# A nanobody against a CCA-adding enzyme C-terminal domain-containing protein

Our target was a CCA-adding enzyme C-terminal domain-containing protein from Chloroflexota, possibly just one domain of it. The site was largely helical, with charged side chains beside leucines and aromatic rings.

The target sequence: MKRLNPPAKLTRVVKDTARLKLHLPLLNNPSLKPSEIYYFLQEYAPLAIKANIIAEDEPMIRQHLELFFSKLRYVKPCLNGEELQRLGIPAGTKLGEILEILHKARLDGEVTTKDDEEKLAQRLKP

The starting nanobody: EVQLVESGGGVVQPGGSLRLSCAASGSLSGLREAAWYRQAPGKQRELVALITRGDVRLSADSVKGRFTISRVNAKDTVYLQMNSLRPEDTALYYCYMAQVTVDDTVDYWGQGTLVTVSS

Computed backbone of the complex, before any changes:
């Protein structure tokens, strides 16, 4: 076989672990919103986040890492792109922007039901 | 291959402002994470501000509200706007960029630009 090297994902995990370690002081802030935690950490491989949880001694940083790993990374808007298009939002950049706003609002607890998401999406329509 | 070149450092009085720039020489494909770090004499290098591949901006508590990271022009140039400068901001400021793929992460560091805040 031509390639018996470790999977490329393992190399990414090792480098992500080191890169995240460099940036961890950003998480030592009690005022961070869940959406801020999510959009920072979603850039990193989950195993790299897990490795930093195990190694981290600062309780607030560990708490934020654990919140993402166990909960935030699974949070999605109730509405998807097809549903937004049916509400009159054109495909493309605007649709993506609205999905991100809905996602942040749900992460931060500003919307809690699909109906609330629909109302917010209607207010954001061009 | 890719080199990061910082500019905009200098000497400024307390309360003043500076804008640091970081340009990548060569072509970086895809979206990139970028950051500014600083190192004062005798201290460890510390993260100052970071912009994610998705343009989410975060700053260290010590500079929150005073420093803003940004980028323009297909994300090839990164800036740090530094306002309300204090003597403790005196440091060598380094640009950092990471190109992240499914398979790997490649880091790039600049050589640094000196910022001195003194009376």

All structures were modeled, and every verdict on binding was a prediction drawn from them, not a measurement. Numbering ran sequentially along each chain, without an antibody scheme. Each step made substitutions in the baseline, the best binder so far.

## CDR3, CDR2 and the surfaces facing them

We began with p.Val102Glu, and the model suggested that affinity stayed about where it was. This CDR3 valine had only grazed target Ala8, Lys9 and Arg12, and glutamate found no lasting partner.

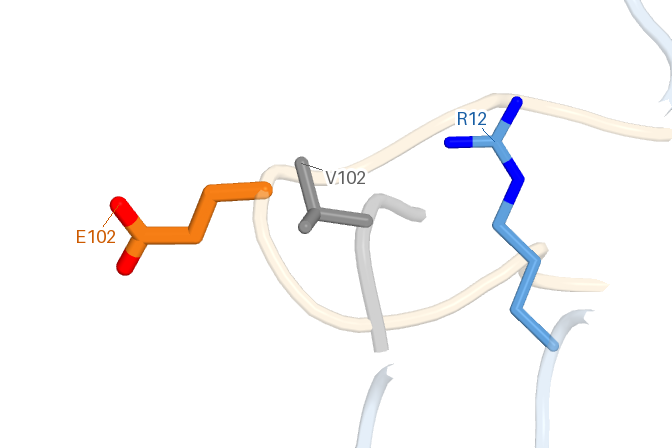
Here is p.Val102Glu near target Arg12, with the old side chain gray, the new one orange and target residues blue. Only one of the repeated predictions is pictured each time, with dashes for its possible hydrogen bonds; only those that persist from model to model count as bonds in the text.

With p.Arg53Lys, p.Tyr96Ile and p.Asp103Pro, predicted binding came out about equal to the baseline. Lysine preserved CDR2's salt bridge to target Glu43. Isoleucine gave up packing against target Arg19 and His23, perhaps offset by proline resting on target Ala8 and binder Asp107 pairing with Arg19.

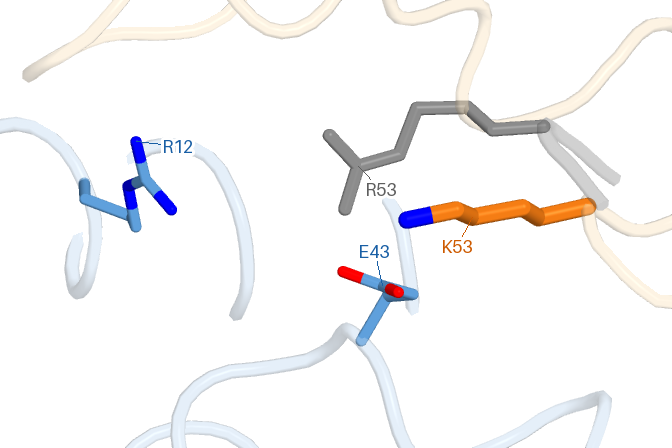
This is p.Arg53Lys with target Arg12 and Glu43.

The variant with p.Gly54Ile, p.Leu58Gly and p.Asp103Ser was predicted to lose a great deal of affinity. It could not be placed reliably, leaving no new contacts to inspect. Binder Leu58 had covered target Leu26 and Phe40, so its loss was a plausible, unproven cause.

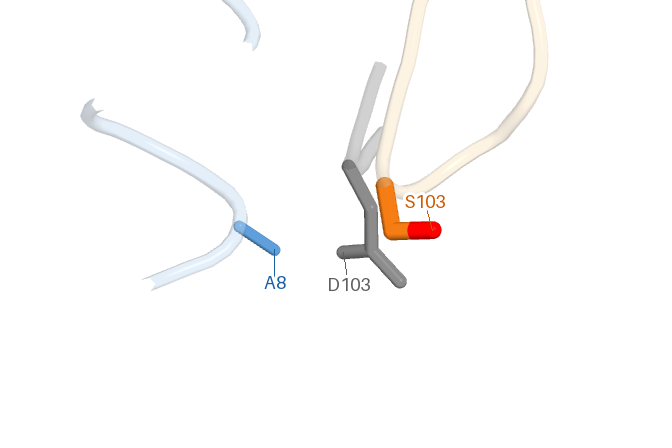
Here we see p.Asp103Ser beside target Ala8.

So here was the deal with p.Leu50Lys plus p.Gly54Phe: modeled binding was far worse. Again, no trustworthy arrangement emerged. Binder Leu50 had lain against target His23, Leu26 and Phe40, where burying a charge would probably be costly, though the phenylalanine may also have mattered.

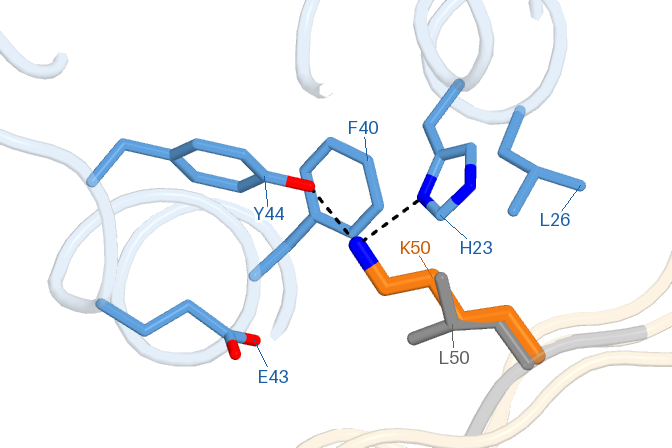
This view shows p.Leu50Lys with target His23, Leu26 and Phe40.

For p.Thr52Arg, p.Tyr96Gln and p.Asp103Glu, the model suggested essentially unchanged affinity. Arginine hydrogen-bonded to target Tyr44 and the backbone of Phe40, but approached positive Arg19. Glutamate leaned on target Ala8, while glutamine lost the tyrosine's packing. Gains and losses may have canceled.

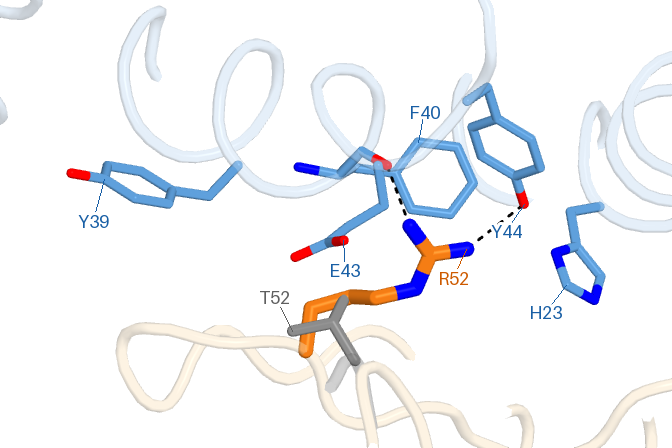
Here is p.Thr52Arg among target Phe40, Glu43 and Tyr44.

With p.Asp104Gly, computed binding came out weaker than the baseline. The CDR3 aspartate had packed against target Lys15 and formed a salt bridge with it, whereas glycine merely brushed target Arg12. That charge pair seemed valuable, since a new one between binder Arg32 and target Asp16 did not compensate.

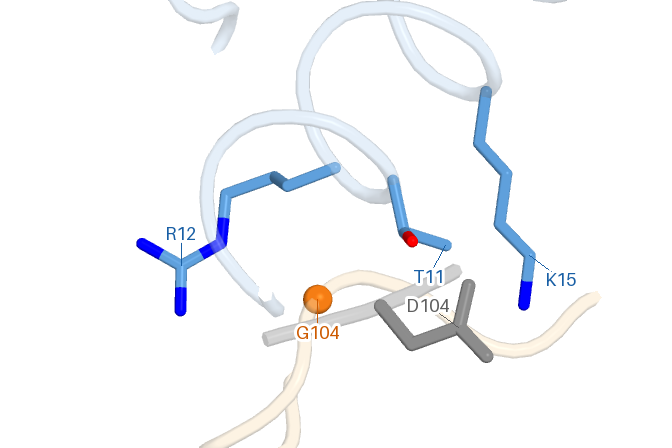
This is p.Asp104Gly with target Thr11, Arg12 and Lys15.

The p.Thr52Met variant was expected to keep roughly the baseline's affinity. The longer side chain reached target Tyr39 as well as Phe40, and target Arg19 switched its salt bridge from binder Glu33 to Asp107, apparently for no net benefit.

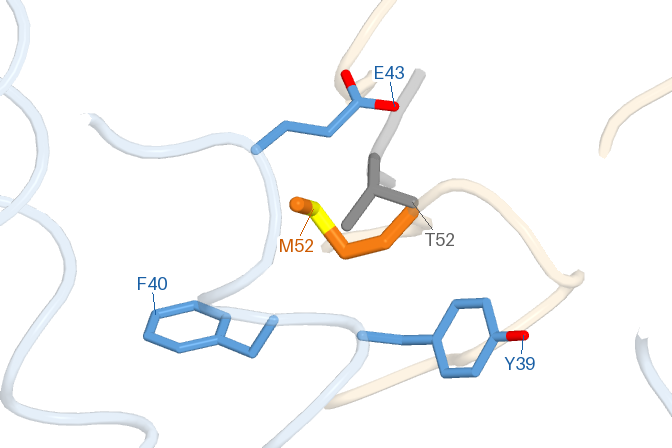
We see p.Thr52Met beside target Tyr39, Phe40 and Glu43.

The story with p.Val56Met, p.Tyr96Lys and p.Val102Arg was worse predicted binding. Methionine settled against target Glu36 and Tyr39, while arginine held nothing consistently. Lysine hydrogen-bonded to target His23 but sat near Arg19, and binder Arg32 also approached target arginines. Repulsion may have contributed, though no substitution was tested alone.

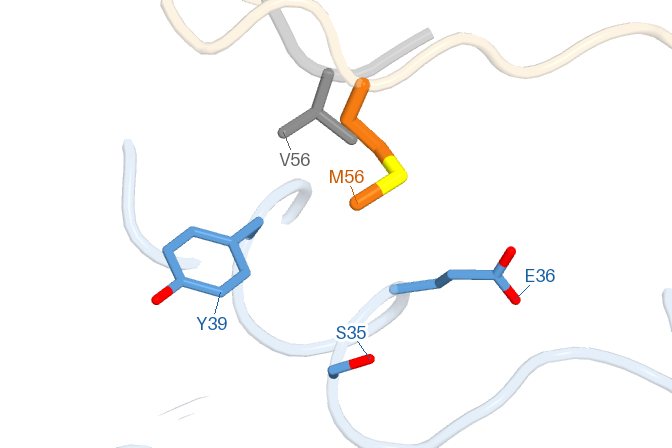
Here is p.Val56Met with target Ser35, Glu36 and Tyr39.

## CDR2 and the target's aromatic patch

Next came p.Asp55Gly, still on the starting sequence, and the model suggested higher affinity, making this the new baseline. Neither residue touched the target steadily, so local contacts did not explain the gain. Framework Trp109 newly met target Leu22, possibly through a shift in how the binder sat.

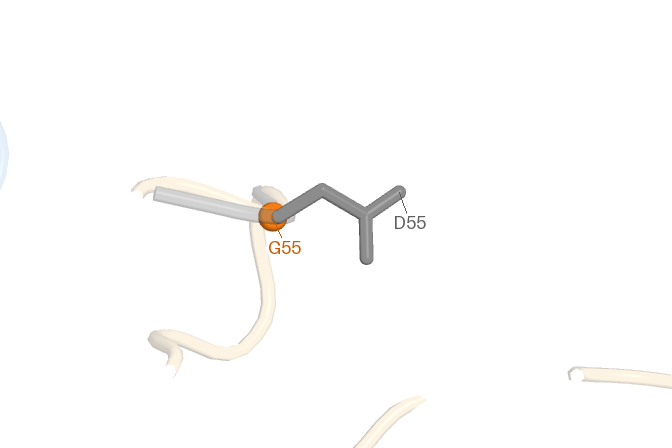
This is p.Asp55Gly, with no target residue near enough to draw.

With p.Leu58Phe and p.Asp107Glu, predicted binding came out stronger, and both were carried forward. The broad phenyl ring kept target Leu26 and Phe40 and added Leu32 and Glu36. In CDR3, glutamate, one carbon longer than the unpaired aspartate, formed a salt bridge with target Arg19 as binder Glu33 lost its own. Either substitution could have driven the gain.

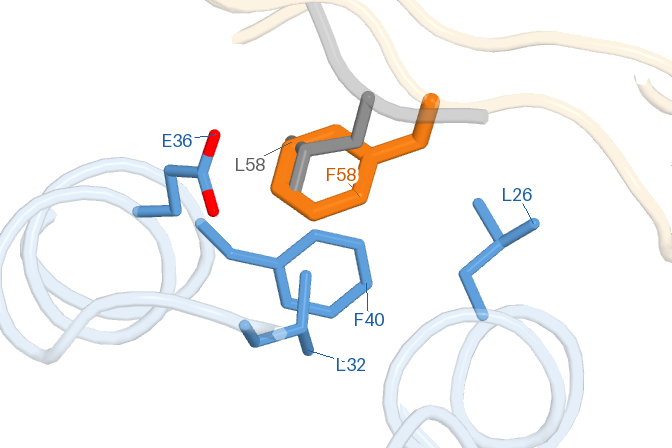
We see p.Leu58Phe with target Leu26, Leu32, Glu36 and Phe40.

The p.Gly54Glu variant was predicted to gain affinity and became the baseline. Where glycine had made no lasting contact, glutamate lay against target Tyr39 and hydrogen-bonded to Gln42. Those additions apparently outweighed having the negative target Glu43 nearby.

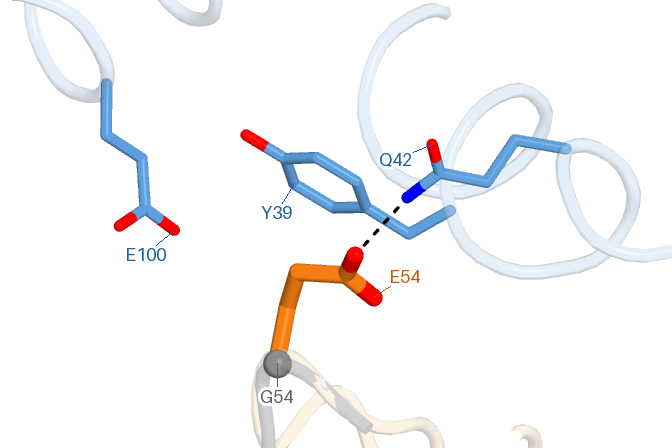
Here is p.Gly54Glu with target Tyr39 and Gln42.

## The loops around target Arg19 and Glu43

So here was the deal with p.Val100Ile: modeled binding was far worse. This CDR3 valine had skimmed target Arg12 and Glu43, whereas isoleucine pressed against Arg19. Hydrogen bonds from binder Tyr37 to target Arg19 and binder Glu54 to target Gln42 disappeared. Although other contacts formed, the extra bulk seemed disruptive in these surroundings.

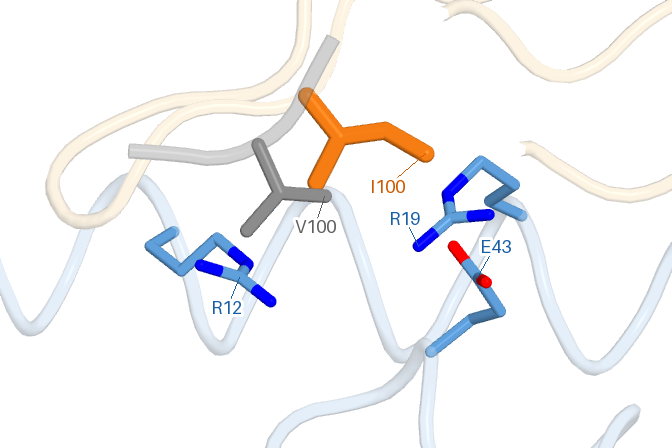
This is p.Val100Ile among target Arg12, Arg19 and Glu43.

The model suggested that p.Arg53Pro with p.Val100Asn left affinity much lower. Proline surrendered the salt bridge to target Glu43, and asparagine only grazed target Arg12. Binder Tyr37 and Tyr96 also lost hydrogen bonds to target Arg19, hinting at a wider disturbance from either substitution.

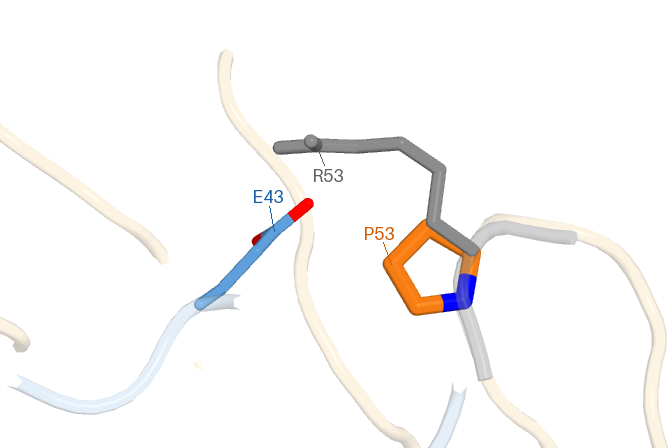
We see p.Arg53Pro beside target Glu43.

With p.Val102Glu, now on the updated baseline, computed binding came out about equal. Valine had lightly touched target Lys9 and Arg12, and glutamate only brushed the latter, again suggesting a peripheral position.

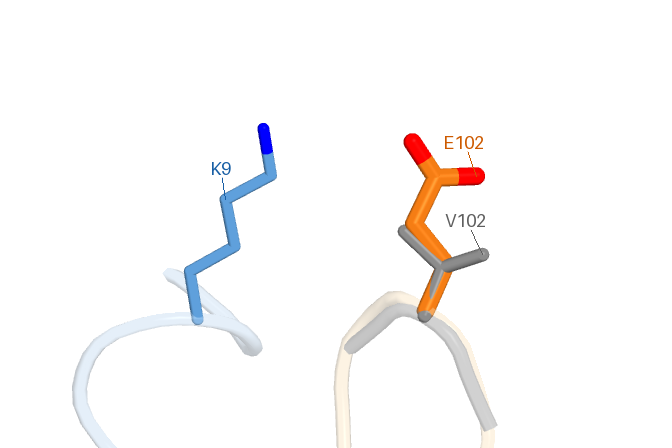
Here is p.Val102Glu near target Lys9.

The variant combining p.Glu33Ser, p.Val100Ile and p.Thr105Arg was predicted to gain affinity, and all three were kept. Threonine had hydrogen-bonded to target Asp16; arginine formed salt bridges with both Asp16 and Glu43 and lay along target Lys15, Arg19 and Tyr44. In CDR1, serine traded a hydrogen bond to target Tyr44 for bonding to Glu43, while binder Arg53 released that glutamate.

Isoleucine, so damaging alone, now rested on target Glu43 instead of Arg19. Its effect probably depended on its neighbors, although this step could not apportion credit.

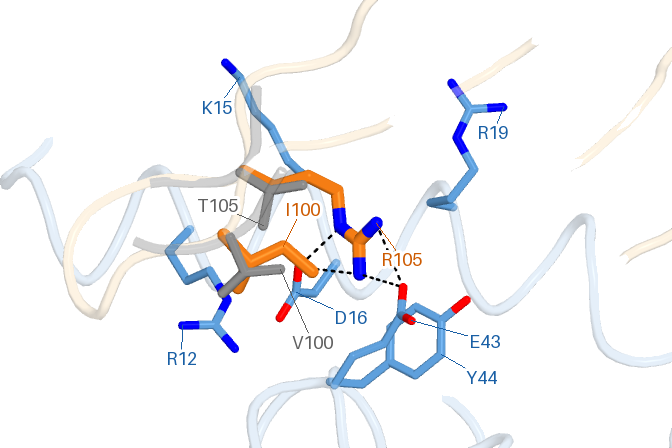
This view shows p.Thr105Arg and p.Val100Ile with target Lys15, Asp16, Arg19, Glu43 and Tyr44.

The story with p.Ser33His plus p.Ile100Asp was worse predicted binding. Histidine kept the bonding to target Glu43 and added packing there and on Phe40 and Tyr44. Aspartate paired with target Arg12 but put negative charge beside Glu43, and binder Arg105 stopped packing against target Lys15 and Arg19. Those costs may have outweighed the additions.

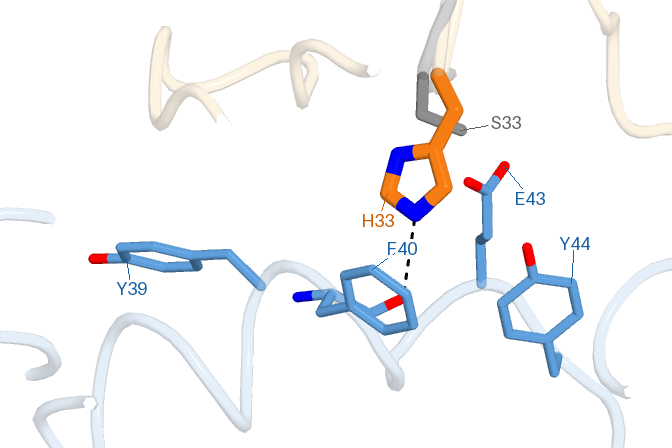
Here is p.Ser33His with target Tyr39, Phe40, Glu43 and Tyr44.

For p.Arg53Asn, p.Thr101Tyr and p.Arg105Gly, the model suggested far lower affinity. Asparagine scarcely reached target Glu43, and tyrosine exchanged a backbone hydrogen bond with target Arg12 for contact with Gln42. Glycine erased the salt bridges and packing of binder Arg105, a likely cause, though not an isolated one.

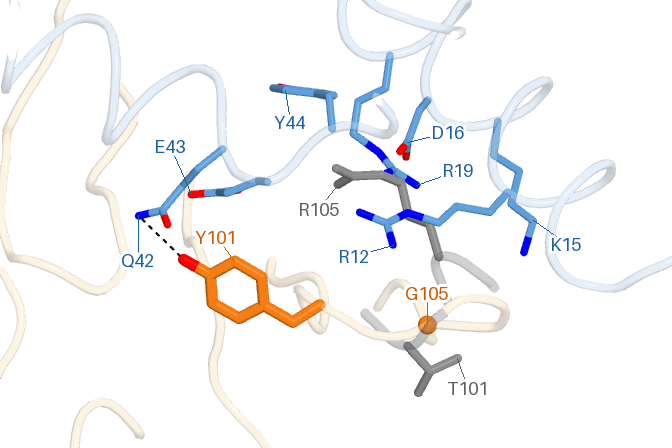
We see p.Arg105Gly and p.Thr101Tyr with target Arg12, Lys15, Asp16, Gln42 and Glu43.

## The whole interface

The best design carried p.Glu33Ser, p.Gly54Glu, p.Asp55Gly, p.Leu58Phe, p.Val100Ile, p.Thr105Arg and p.Asp107Glu. It was predicted to bind far better than the start, with a confidently modeled interface.

Its sequence: EVQLVESGGGVVQPGGSLRLSCAASGSLSGLRSAAWYRQAPGKQRELVALITREGVRFSADSVKGRFTISRVNAKDTVYLQMNSLRPEDTALYYCYMAQITVDDRVEYWGQGTLVTVSS

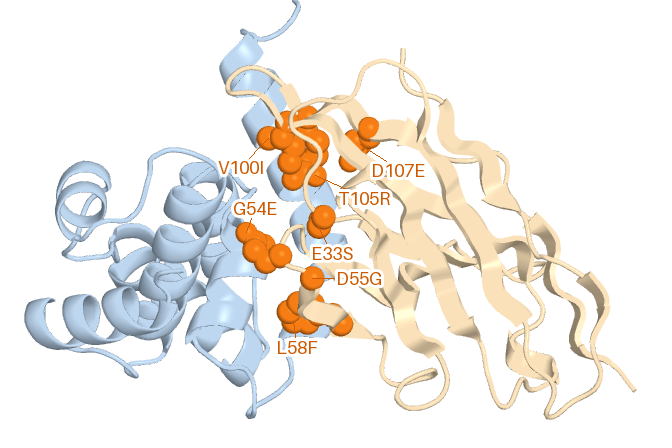
The final complex shows the target in pale blue, the binder in pale orange and the changed side chains as orange spheres.

So what did this target want? The predictions favored hydrophobic cover over target Leu26 and Phe40, supplied by binder Leu50 and Phe58 with framework Leu47 alongside. Nearby, they preferred glycine at binder position 55 and a glutamate at 54 that reached target Tyr39 and Gln42.

Across the charged surface, they favored complementary partners: binder Asp104 for target Lys15, binder Glu107 for target Arg19, and binder Arg105 for target Asp16 and Glu43. That arginine came with small, polar Ser33 and nonpolar Ile100, and the evidence supported them only as a set.

The predictions argued against removing binder Asp104 or introducing Ile100 alone. More tentatively, because these changes came in combinations, they discouraged glycine at binder position 58 or 105, lysine at 50 or 96, proline at 53, and aspartate or asparagine at 100.